# Fitting a minibinder to an acidic face of a Leptospira lipoprotein

How does a protein cover a surface where acidic side chains lie among aromatic rings and other nonpolar groups? Burying the nonpolar groups is favorable, but stripping water from a carboxylate is costly unless a polar partner takes its place. This is the problem posed by the target, a lipoprotein from Leptospira, whose site is built largely from β-strands.

Target sequence: MNIEIGKGLNGIYFGMSIDEVKSKLGEPDEIYDYDYEGTQSTGYEYFSEESEYEFDQEEDNKLYSITTSNPSIQLFGKPIIGESIETIRELLNQNGIDDLEEDDEEEHDQEEDHDHTGVTAFSDKINAVFQFEEDELVFFGFSPLFKDDQIDWPKY

Starting minibinder, 86 residues: MEYTIRPVDLTTKEGKTYTVKLIYFEKFDYYMALVFEDGFKFRAKADSYREDGKDHITVYIARRGSDDWIVFDVVLDGDDVTVEEV

Backbone model:
């Protein structure tokens, strides 16, 4: 399964309608509704793919976000799930992406019984989020790139 | 990796709603919180523990780049969800 930055995952592309995604993947296993201060989206989760496809209401219910935990996904030809943040940073750097930033947070205490807080890292160059738990990548999420402050919908 | 997603609507006293993905990982036996949206405007984190068969999850939400966390106490008791803004 190949991640195509700014474009999609394994032949599923940003900008596809709900019907287009269903025609390729079938019916989802779960459907979720999300709200962020009135901005709404619908998530289609496919258990066999360990992936969720999110359709933004404001973008005419077009596919806008993909989140995946599938160990078979590859970024720049390399499997990424389960890898450390240092390995991910090196992979990105080798491909000209030098802006991976860990989310700033103030730790109250890093004693053993309160330190399961994960690490979230972002790259604006590829419009992606990397979620690490116990120094293992557990989720990768990405969306279209922007061009001139507008969504750069892929052509497929 | 084996996980389950449980989205939860967290609504502030002022009426603003955030749907946070509470994700339980079998390998780690705890919950994390994930917020993913266009432009990464929000971020989340969680601390959890289990007591008396219930999962107690403190969920933190902020705008990216801000330390102004909105905090919710969530209790999961089977299919029952209790949410309170702190």
């Amino acid at each position: 399964m190949n991640i195509e930055i700014g474009k999609g995952l394994n032949g599923i592309y940003f900008g596809m309608s709900i019907d287009e995604v269903k025609s390729k993947l079938g019916e989802p296993d779960e459907i979720y509704d999300y709200d962020y201060e009135g901005t709404q989206s619908t998530g289609y989760e496919y258990f066999s793919e360990e992936s969720e496809y999110e359709f933004d209401q404001e973008e005419d219910n077009k596919l806008y976000s993909i989140t995946t935990s599938n160990p078979s996904i590859q970024l720049f030809g390399k499997p990424i799930i389960g890898e450390s943040i240092e390995t991910i940073r090196e992979l990105l750097n080798q491909n000209g992406i030098d802006d991976l930033e860990e989310d700033d947070e103030e730790e109250h205490d890093q004693e053993e019984d309160h330190d399961h807080t994960g690490v979230t890292a972002f790259s604006d160059k590829i419009n992606a989020v990397f979620q690490f738990e116990e120094d293992e990548l557990v989720f990768f999420g990405f969306s279209p790139l922007f061009k001139d402050d507008q969504i750069d919908w892929p052509k497929y | 990796m084996e996980y389950t997603i449980r989205p939860v609507d967290l609504t502030t006293k002022e009426g603003k709603t955030y749907t946070v993905k509470l994700i339980y990982f079998e390998k780690f036996d705890y919950y994390m919180a994930l917020v993913f949206e266009d432009g990464f405007k929000f971020r989340a984190k969680a601390d959890s523990y289990r007591e008396d068969g219930k999962d107690h999850i403190t969920v933190y939400i902020a705008r990216r780049g801000s330390d102004d966390w909105i905090v919710f106490d969530v209790v999961l008791d089977g299919d029952d969800v209790t949410v309170e803004e702190v």

All structures and outcomes here are computed from models of the interface, and none is measured. Each variant is made from, and compared with, the best design so far, called the current lead.

## Around target Y36 and E37

Is the V35L variant predicted to weaken or strengthen the binder's association with the target?

Prediction: It does neither. Binder V35 sits in a loop against target Y36, and leucine keeps that contact, although binder Y18 and T19 lose theirs with the same tyrosine. The longer side chain brings no net gain, so the starting design remains the lead.

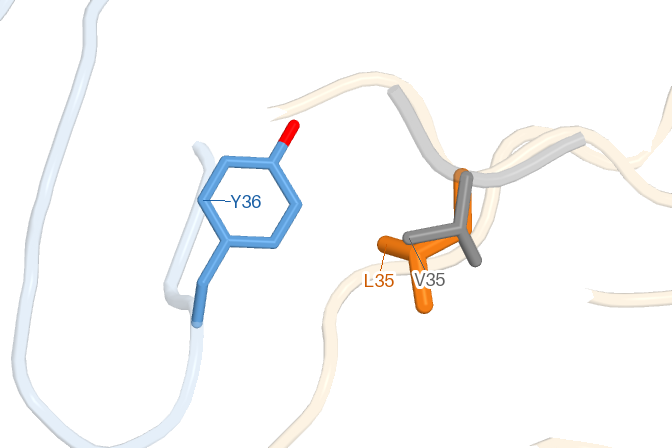
V35L beside target Y36, with the old side chain in gray, the new one in orange and the target in blue. These views use one predicted model apiece and draw its polar contacts as dashes; only those that persist from model to model count as bonds in the text.

Is F42H worth synthesizing if my goal is tighter predicted binding?

Prediction: No, it probably binds worse. Binder F42, on strand 4, rests against target E37. Histidine gives up that contact and only grazes target F122. The binder shifts, making some new contacts but losing others, including the hydrogen bond from its Y30 to target E133. The smaller, more polar ring may brace the interface less well, and F42 stays.

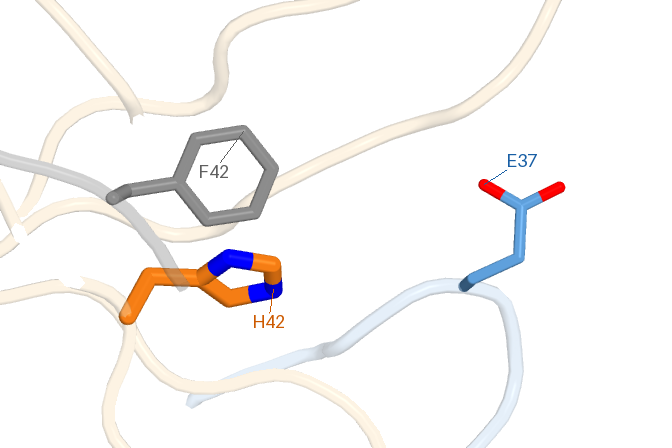
F42H with target E37.

Please excuse the basic question, but what does E37G do to modelled affinity?

Prediction: It raises it. The binder's own E37, in a loop, lies against target Y36, which glycine scarcely reaches. No new contact explains the gain. Removing a negative charge near an acidic target may help, as may glycine's backbone freedom. This variant becomes the current lead.

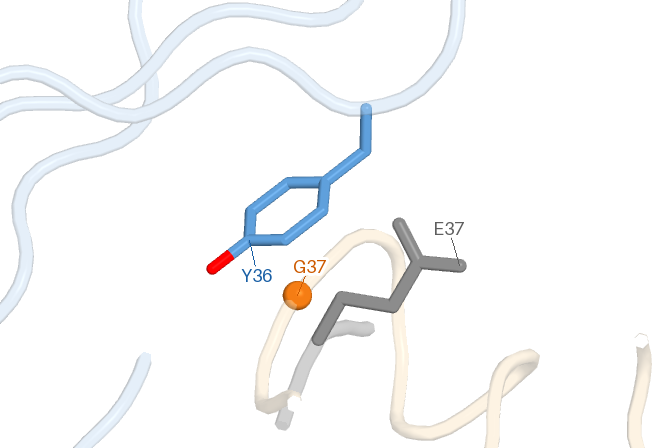
Binder swap E37G with target Y36.

## The paired strand and the polar rim

Classify T19H/K45N by its expected effect: affinity-enhancing, affinity-reducing or neutral?

Prediction: Strongly affinity-reducing. Binder T19, on strand 2, pairs its backbone with target D35 and also hydrogen-bonds to that backbone through its side chain. Histidine keeps only the packing against target Y34, the binder shifts, and the pairing of binder T17 with target E37 is lost. On strand 4, binder K45 has no steady partner, and asparagine just brushes target D104 and E105. The broken pairing is the likelier cause, though the swaps are not separated here. Neither is kept.

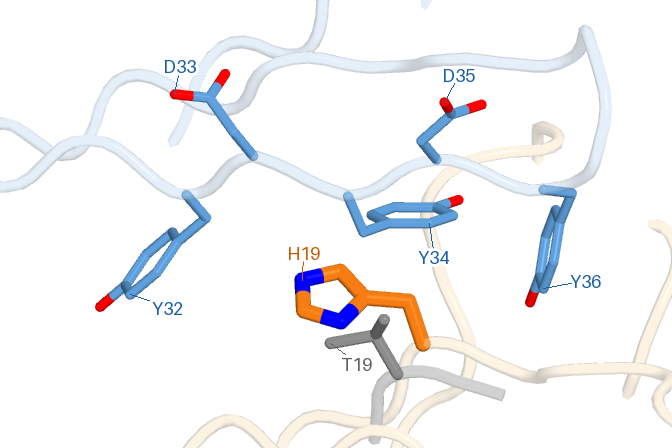
T19H with the target stretch from Y32 to Y36.

Rank D38P against the current lead: which is predicted to bind more strongly?

Prediction: Neither; they look equivalent. Binder loop residue D38 touches target T39, whereas proline lies against target Y36, D56 and Y64. The loop seems to tolerate a rigid residue without profiting from the broader contact. D38 stays.

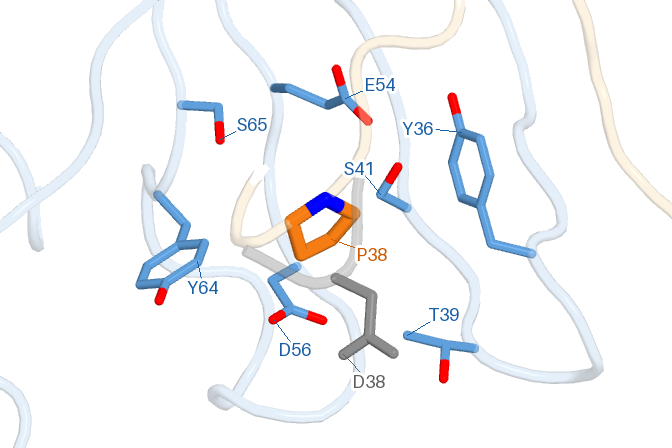
D38P among target Y36, T39, D56 and Y64.

Does D47N represent an improvement in computed binding?

Prediction: No; it is neither better nor worse. Binder D47, on strand 4, contacts target H114. The uncharged asparagine instead leans on target H116 and hydrogen-bonds to its backbone. This looks like an even trade, and the lead is unchanged.

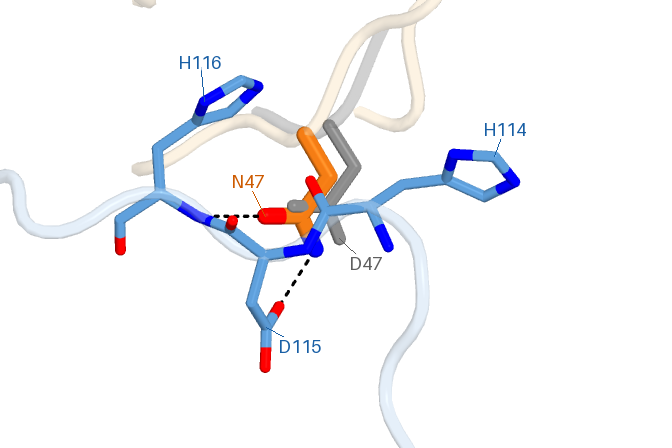
D47N with target H114, D115 and H116.

Is D67V expected to weaken or strengthen the association?

Prediction: It does neither. Binder position 67 lies in a loop, where neither aspartate nor valine holds a lasting contact with the target. That probably explains why removing this charge matters so little. The swap is not kept.

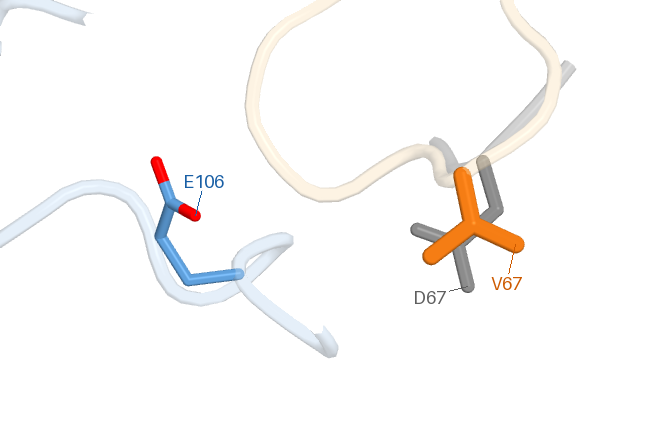
D67V with target E106.

Do the models make D47S worth synthesizing for tighter binding?

Prediction: Probably not; binding looks unchanged. Serine exchanges the aspartate's contact with target H114 for one with target D115. A smaller, neutral side chain appears to serve equally well beside this target loop, and D47 stays.

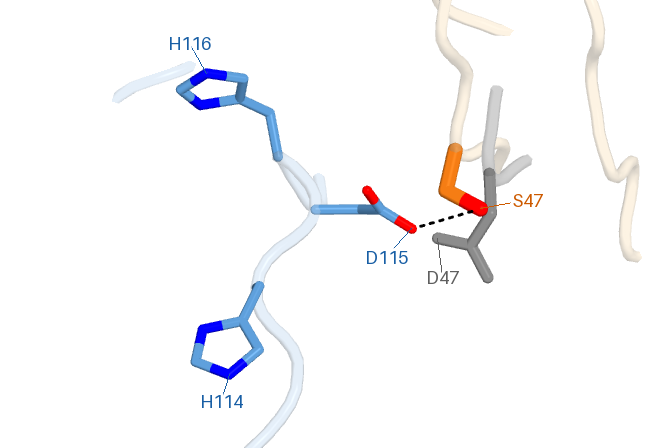
D47S with target H114, D115 and H116.

What does D47A do to predicted affinity?

Prediction: It leaves it alone. Alanine loses the contact with target H114 and only skims target T117. Since a methyl group cannot hydrogen-bond, the result suggests that polar contacts from binder position 47 contribute little on balance. The current lead stands.

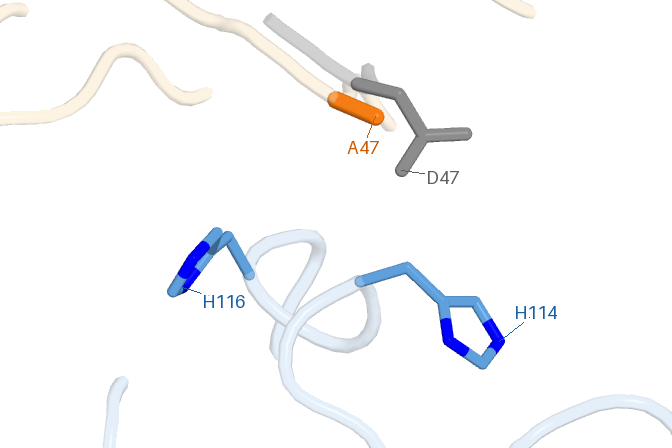
D47A with target H114 and H116.

## The binder's N-terminal strands and outlying contacts

Should I5Y/G39I be classed as affinity-enhancing, affinity-reducing or neutral in the models?

Prediction: Affinity-reducing. Binder I5, on strand 1, is only in glancing contact with target Y32 and E45. Tyrosine settles against both and hydrogen-bonds to target E45 and E52. In the loop, binder G39 hardly meets target Y64, while isoleucine reaches target V129. Elsewhere, binder F40 loses target G141, and binder R64 moves its salt bridge from target D124 to D103. The added bulk may disturb the fit, but neither swap can be blamed alone. Both are dropped.

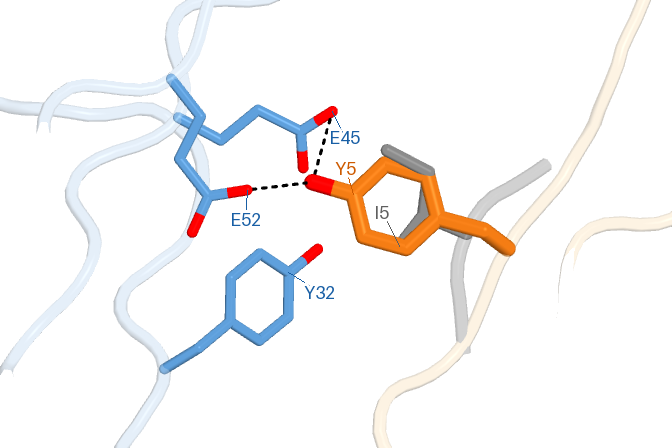
I5Y with target Y32, E45 and E52.

Rank T19R against the current lead: which is expected to bind more strongly?

Prediction: The current lead, by a wide margin. Like histidine, arginine still lies against target Y34 but loses the hydrogen bonds to the backbone of target D35. Binder T17 again comes unpaired from target E37. This single swap supports the inference that threonine, with its strand-favoring branch and short reach to a hydroxyl, holds the strands together. T19 stays.

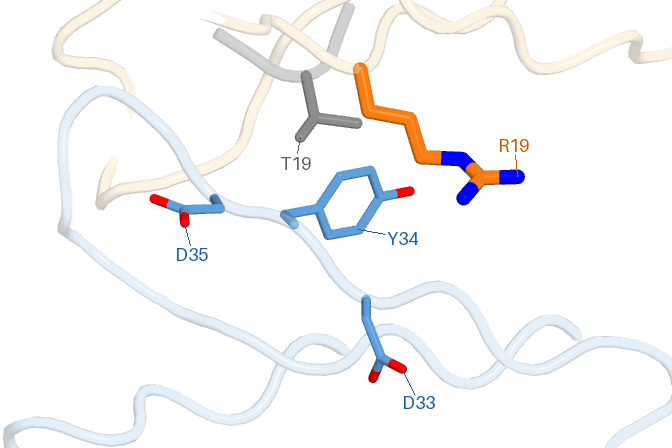
T19R with target D33, Y34 and D35.

Does Y3F represent an improvement in predicted binding?

Prediction: No, a regression. Binder Y3, on strand 1, contacts target S69 and F139 and hydrogen-bonds to the serine. Phenylalanine keeps the packing without that bond, and binder F25 loses contact with target F139. A wholly nonpolar ring may suit this partly polar spot less well. Y3 stays.

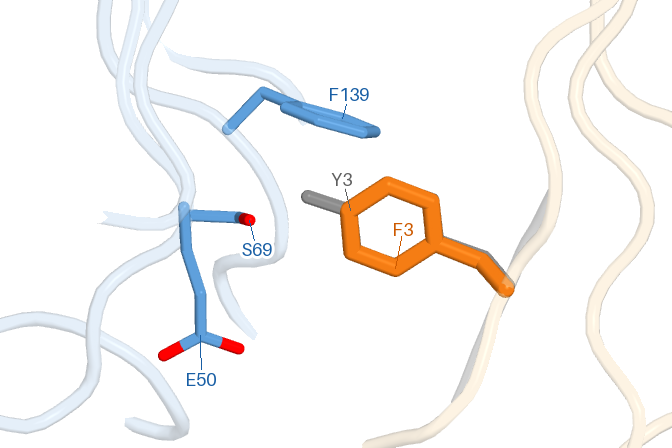
Y3F with target E50, S69 and F139.

Does K45I weaken or strengthen the modelled association?

Prediction: It does neither. Binder K45 has no persistent partner in the current lead, and isoleucine merely grazes target E105. The salt bridge from binder R64 to target D124 also disappears without evident cost. The lysine's charge seems dispensable, but the lead is unchanged.

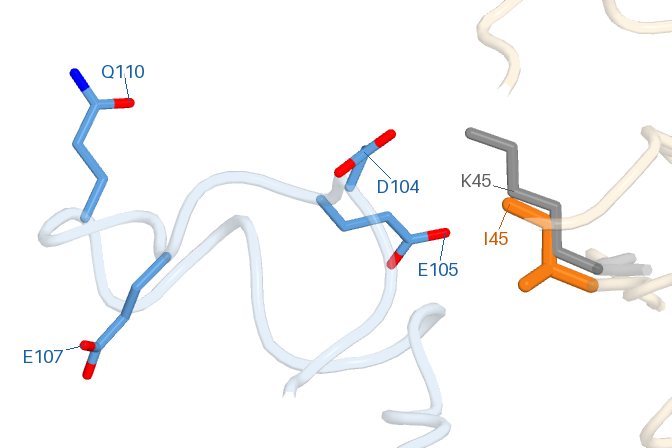
K45I with target D104, E105, E107 and Q110.

Is Y3H/D47S worth synthesizing if I want tighter predicted binding?

Prediction: Probably not; binding looks unchanged. Histidine at binder position 3 keeps target F139 but loses target S69, while serine at 47 leaves target H114 for a faint contact with H116. The hydrogen bond to target S69 therefore seems inessential, and its loss cannot fully explain Y3F. Ring polarity may be what counts, although compensation by D47S, neutral alone, is not excluded. Neither swap is kept.

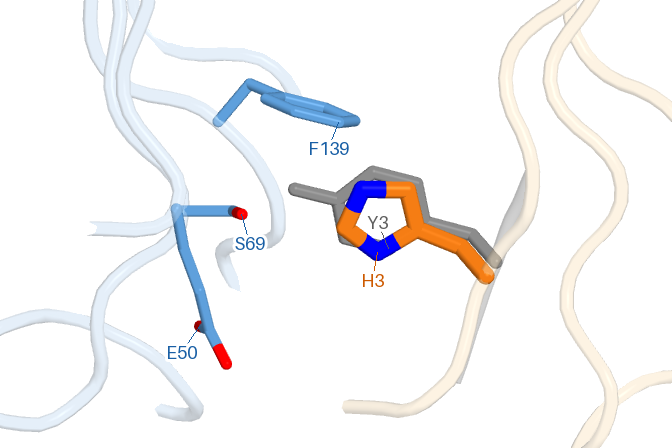
Y3H with target E50, S69 and F139.

## The central sheet and its flanking loops

What does K21R/M32I do to computed affinity?

Prediction: It raises it. Binder K21, on strand 2, lies against target Y34 and forms a salt bridge with target E52. Arginine keeps both, adding a hydrogen bond to that tyrosine and a salt bridge with target E54. On strand 3, binder M32 touches target Q131, E133 and F139, while isoleucine retains only E133. Arginine's broad charged group plausibly suits the neighboring acids, and isoleucine may steady its strand, but the credit belongs to the pair. Both join E37G in the current lead.

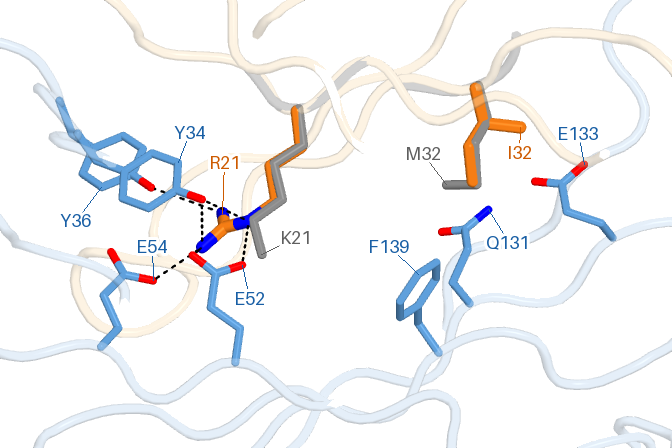
K21R/M32I with target Y34, E52, E54, Q131, E133 and F139.

Is D67E predicted to be affinity-enhancing, affinity-reducing or neutral?

Prediction: Neutral. Glutamate carries the same charge farther from the binder loop and, like aspartate and valine, finds no stable partner on the target. D67 stays.

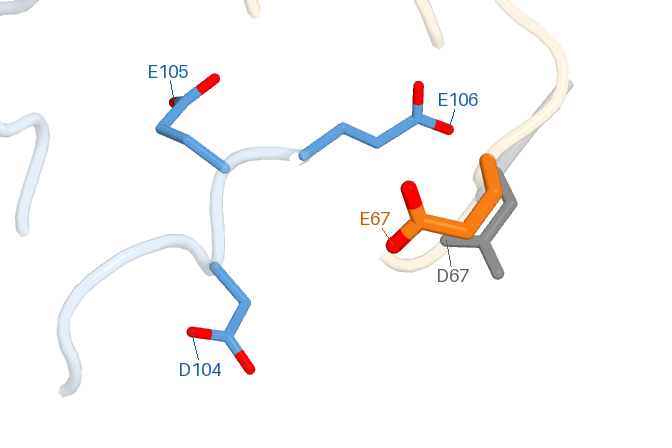
D67E with target D104, E105 and E106.

Rank I5E against the current lead: which binds more strongly in the models?

Prediction: The variant appears stronger. Glutamate fits against target Y32 and E45, which isoleucine only brushes, and hydrogen-bonds to target Y34. Binder M1 gains backbone hydrogen bonds to target E50 and S69, while binder R21 loses its hydrogen bond to target Y34 and its bridge to E54. The new carboxylate sits close to target E45 and E52, so the gains apparently outweigh both those losses and some repulsion. I5E is carried forward.

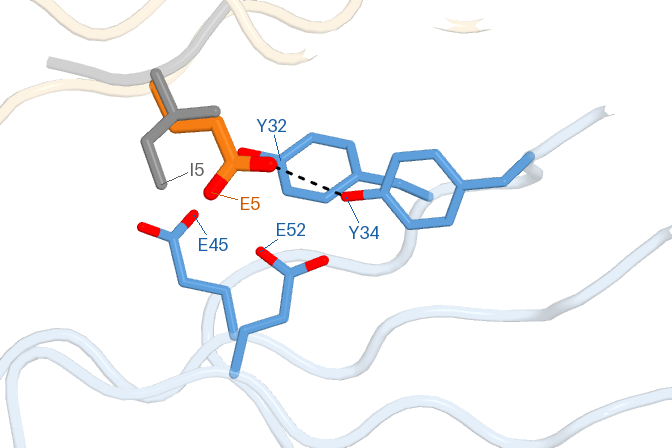
I5E with target Y32, Y34, E45 and E52.

Does F40Y represent an improvement in expected binding?

Prediction: No; it is neither better nor worse. Binder loop residue F40 nestles among target F122, N127, V129, G141, F142 and S143. Tyrosine keeps all but G141 and adds hydrogen bonds to target F142 and S143. These may only repay the cost of taking its hydroxyl out of water. F40 stays.

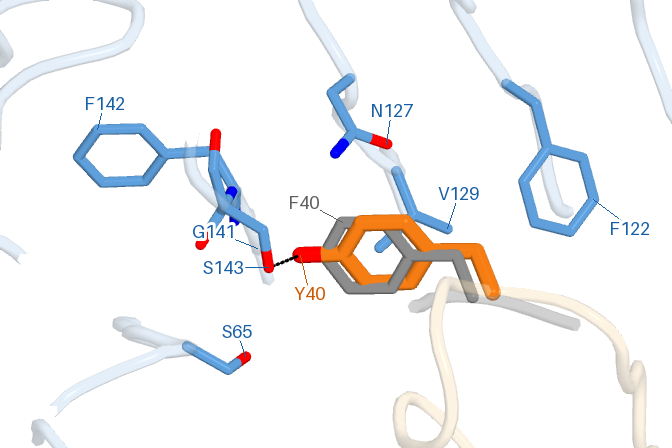
F40Y among target F122, N127, V129, G141, F142 and S143.

## The whole interface

The best design overall carries I5E/K21R/M32I/E37G. It is predicted to bind far better than the start, and its interface is modelled with confidence.

Final sequence: MEYTERPVDLTTKEGKTYTVRLIYFEKFDYYIALVFGDGFKFRAKADSYREDGKDHITVYIARRGSDDWIVFDVVLDGDDVTVEEV

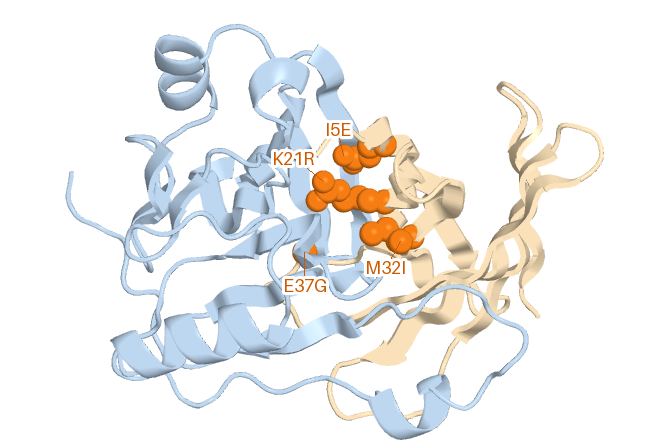
The final complex, with the target in pale blue, the binder in pale orange and side chains that differ from the start as orange spheres.

The predictions most clearly favor an intact pairing of binder T17 and T19 with target E37 and D35, with threonine at 19. They also favor phenylalanine over histidine at binder position 42, and a ring with a polar group at position 3. In the final model, binder I23, F25 and L34 cover target F139, while binder F40 covers target F122 and V129. Of these packing residues only F40 is varied, and tyrosine serves equally well.

Charge needs to be judged locally on this acidic target. The models favor glycine over glutamate at binder position 37 and arginine at 21 together with isoleucine at 32, yet prefer glutamate at 5, where it can hydrogen-bond to target Y34. Binder positions 35, 38, 45, 47 and 67 are indifferent to the single swaps tried. The predictions argue against phenylalanine at 3, histidine at 42, the bulky I5Y/G39I pair and, above all, a large side chain at 19 that disrupts the strand pairing.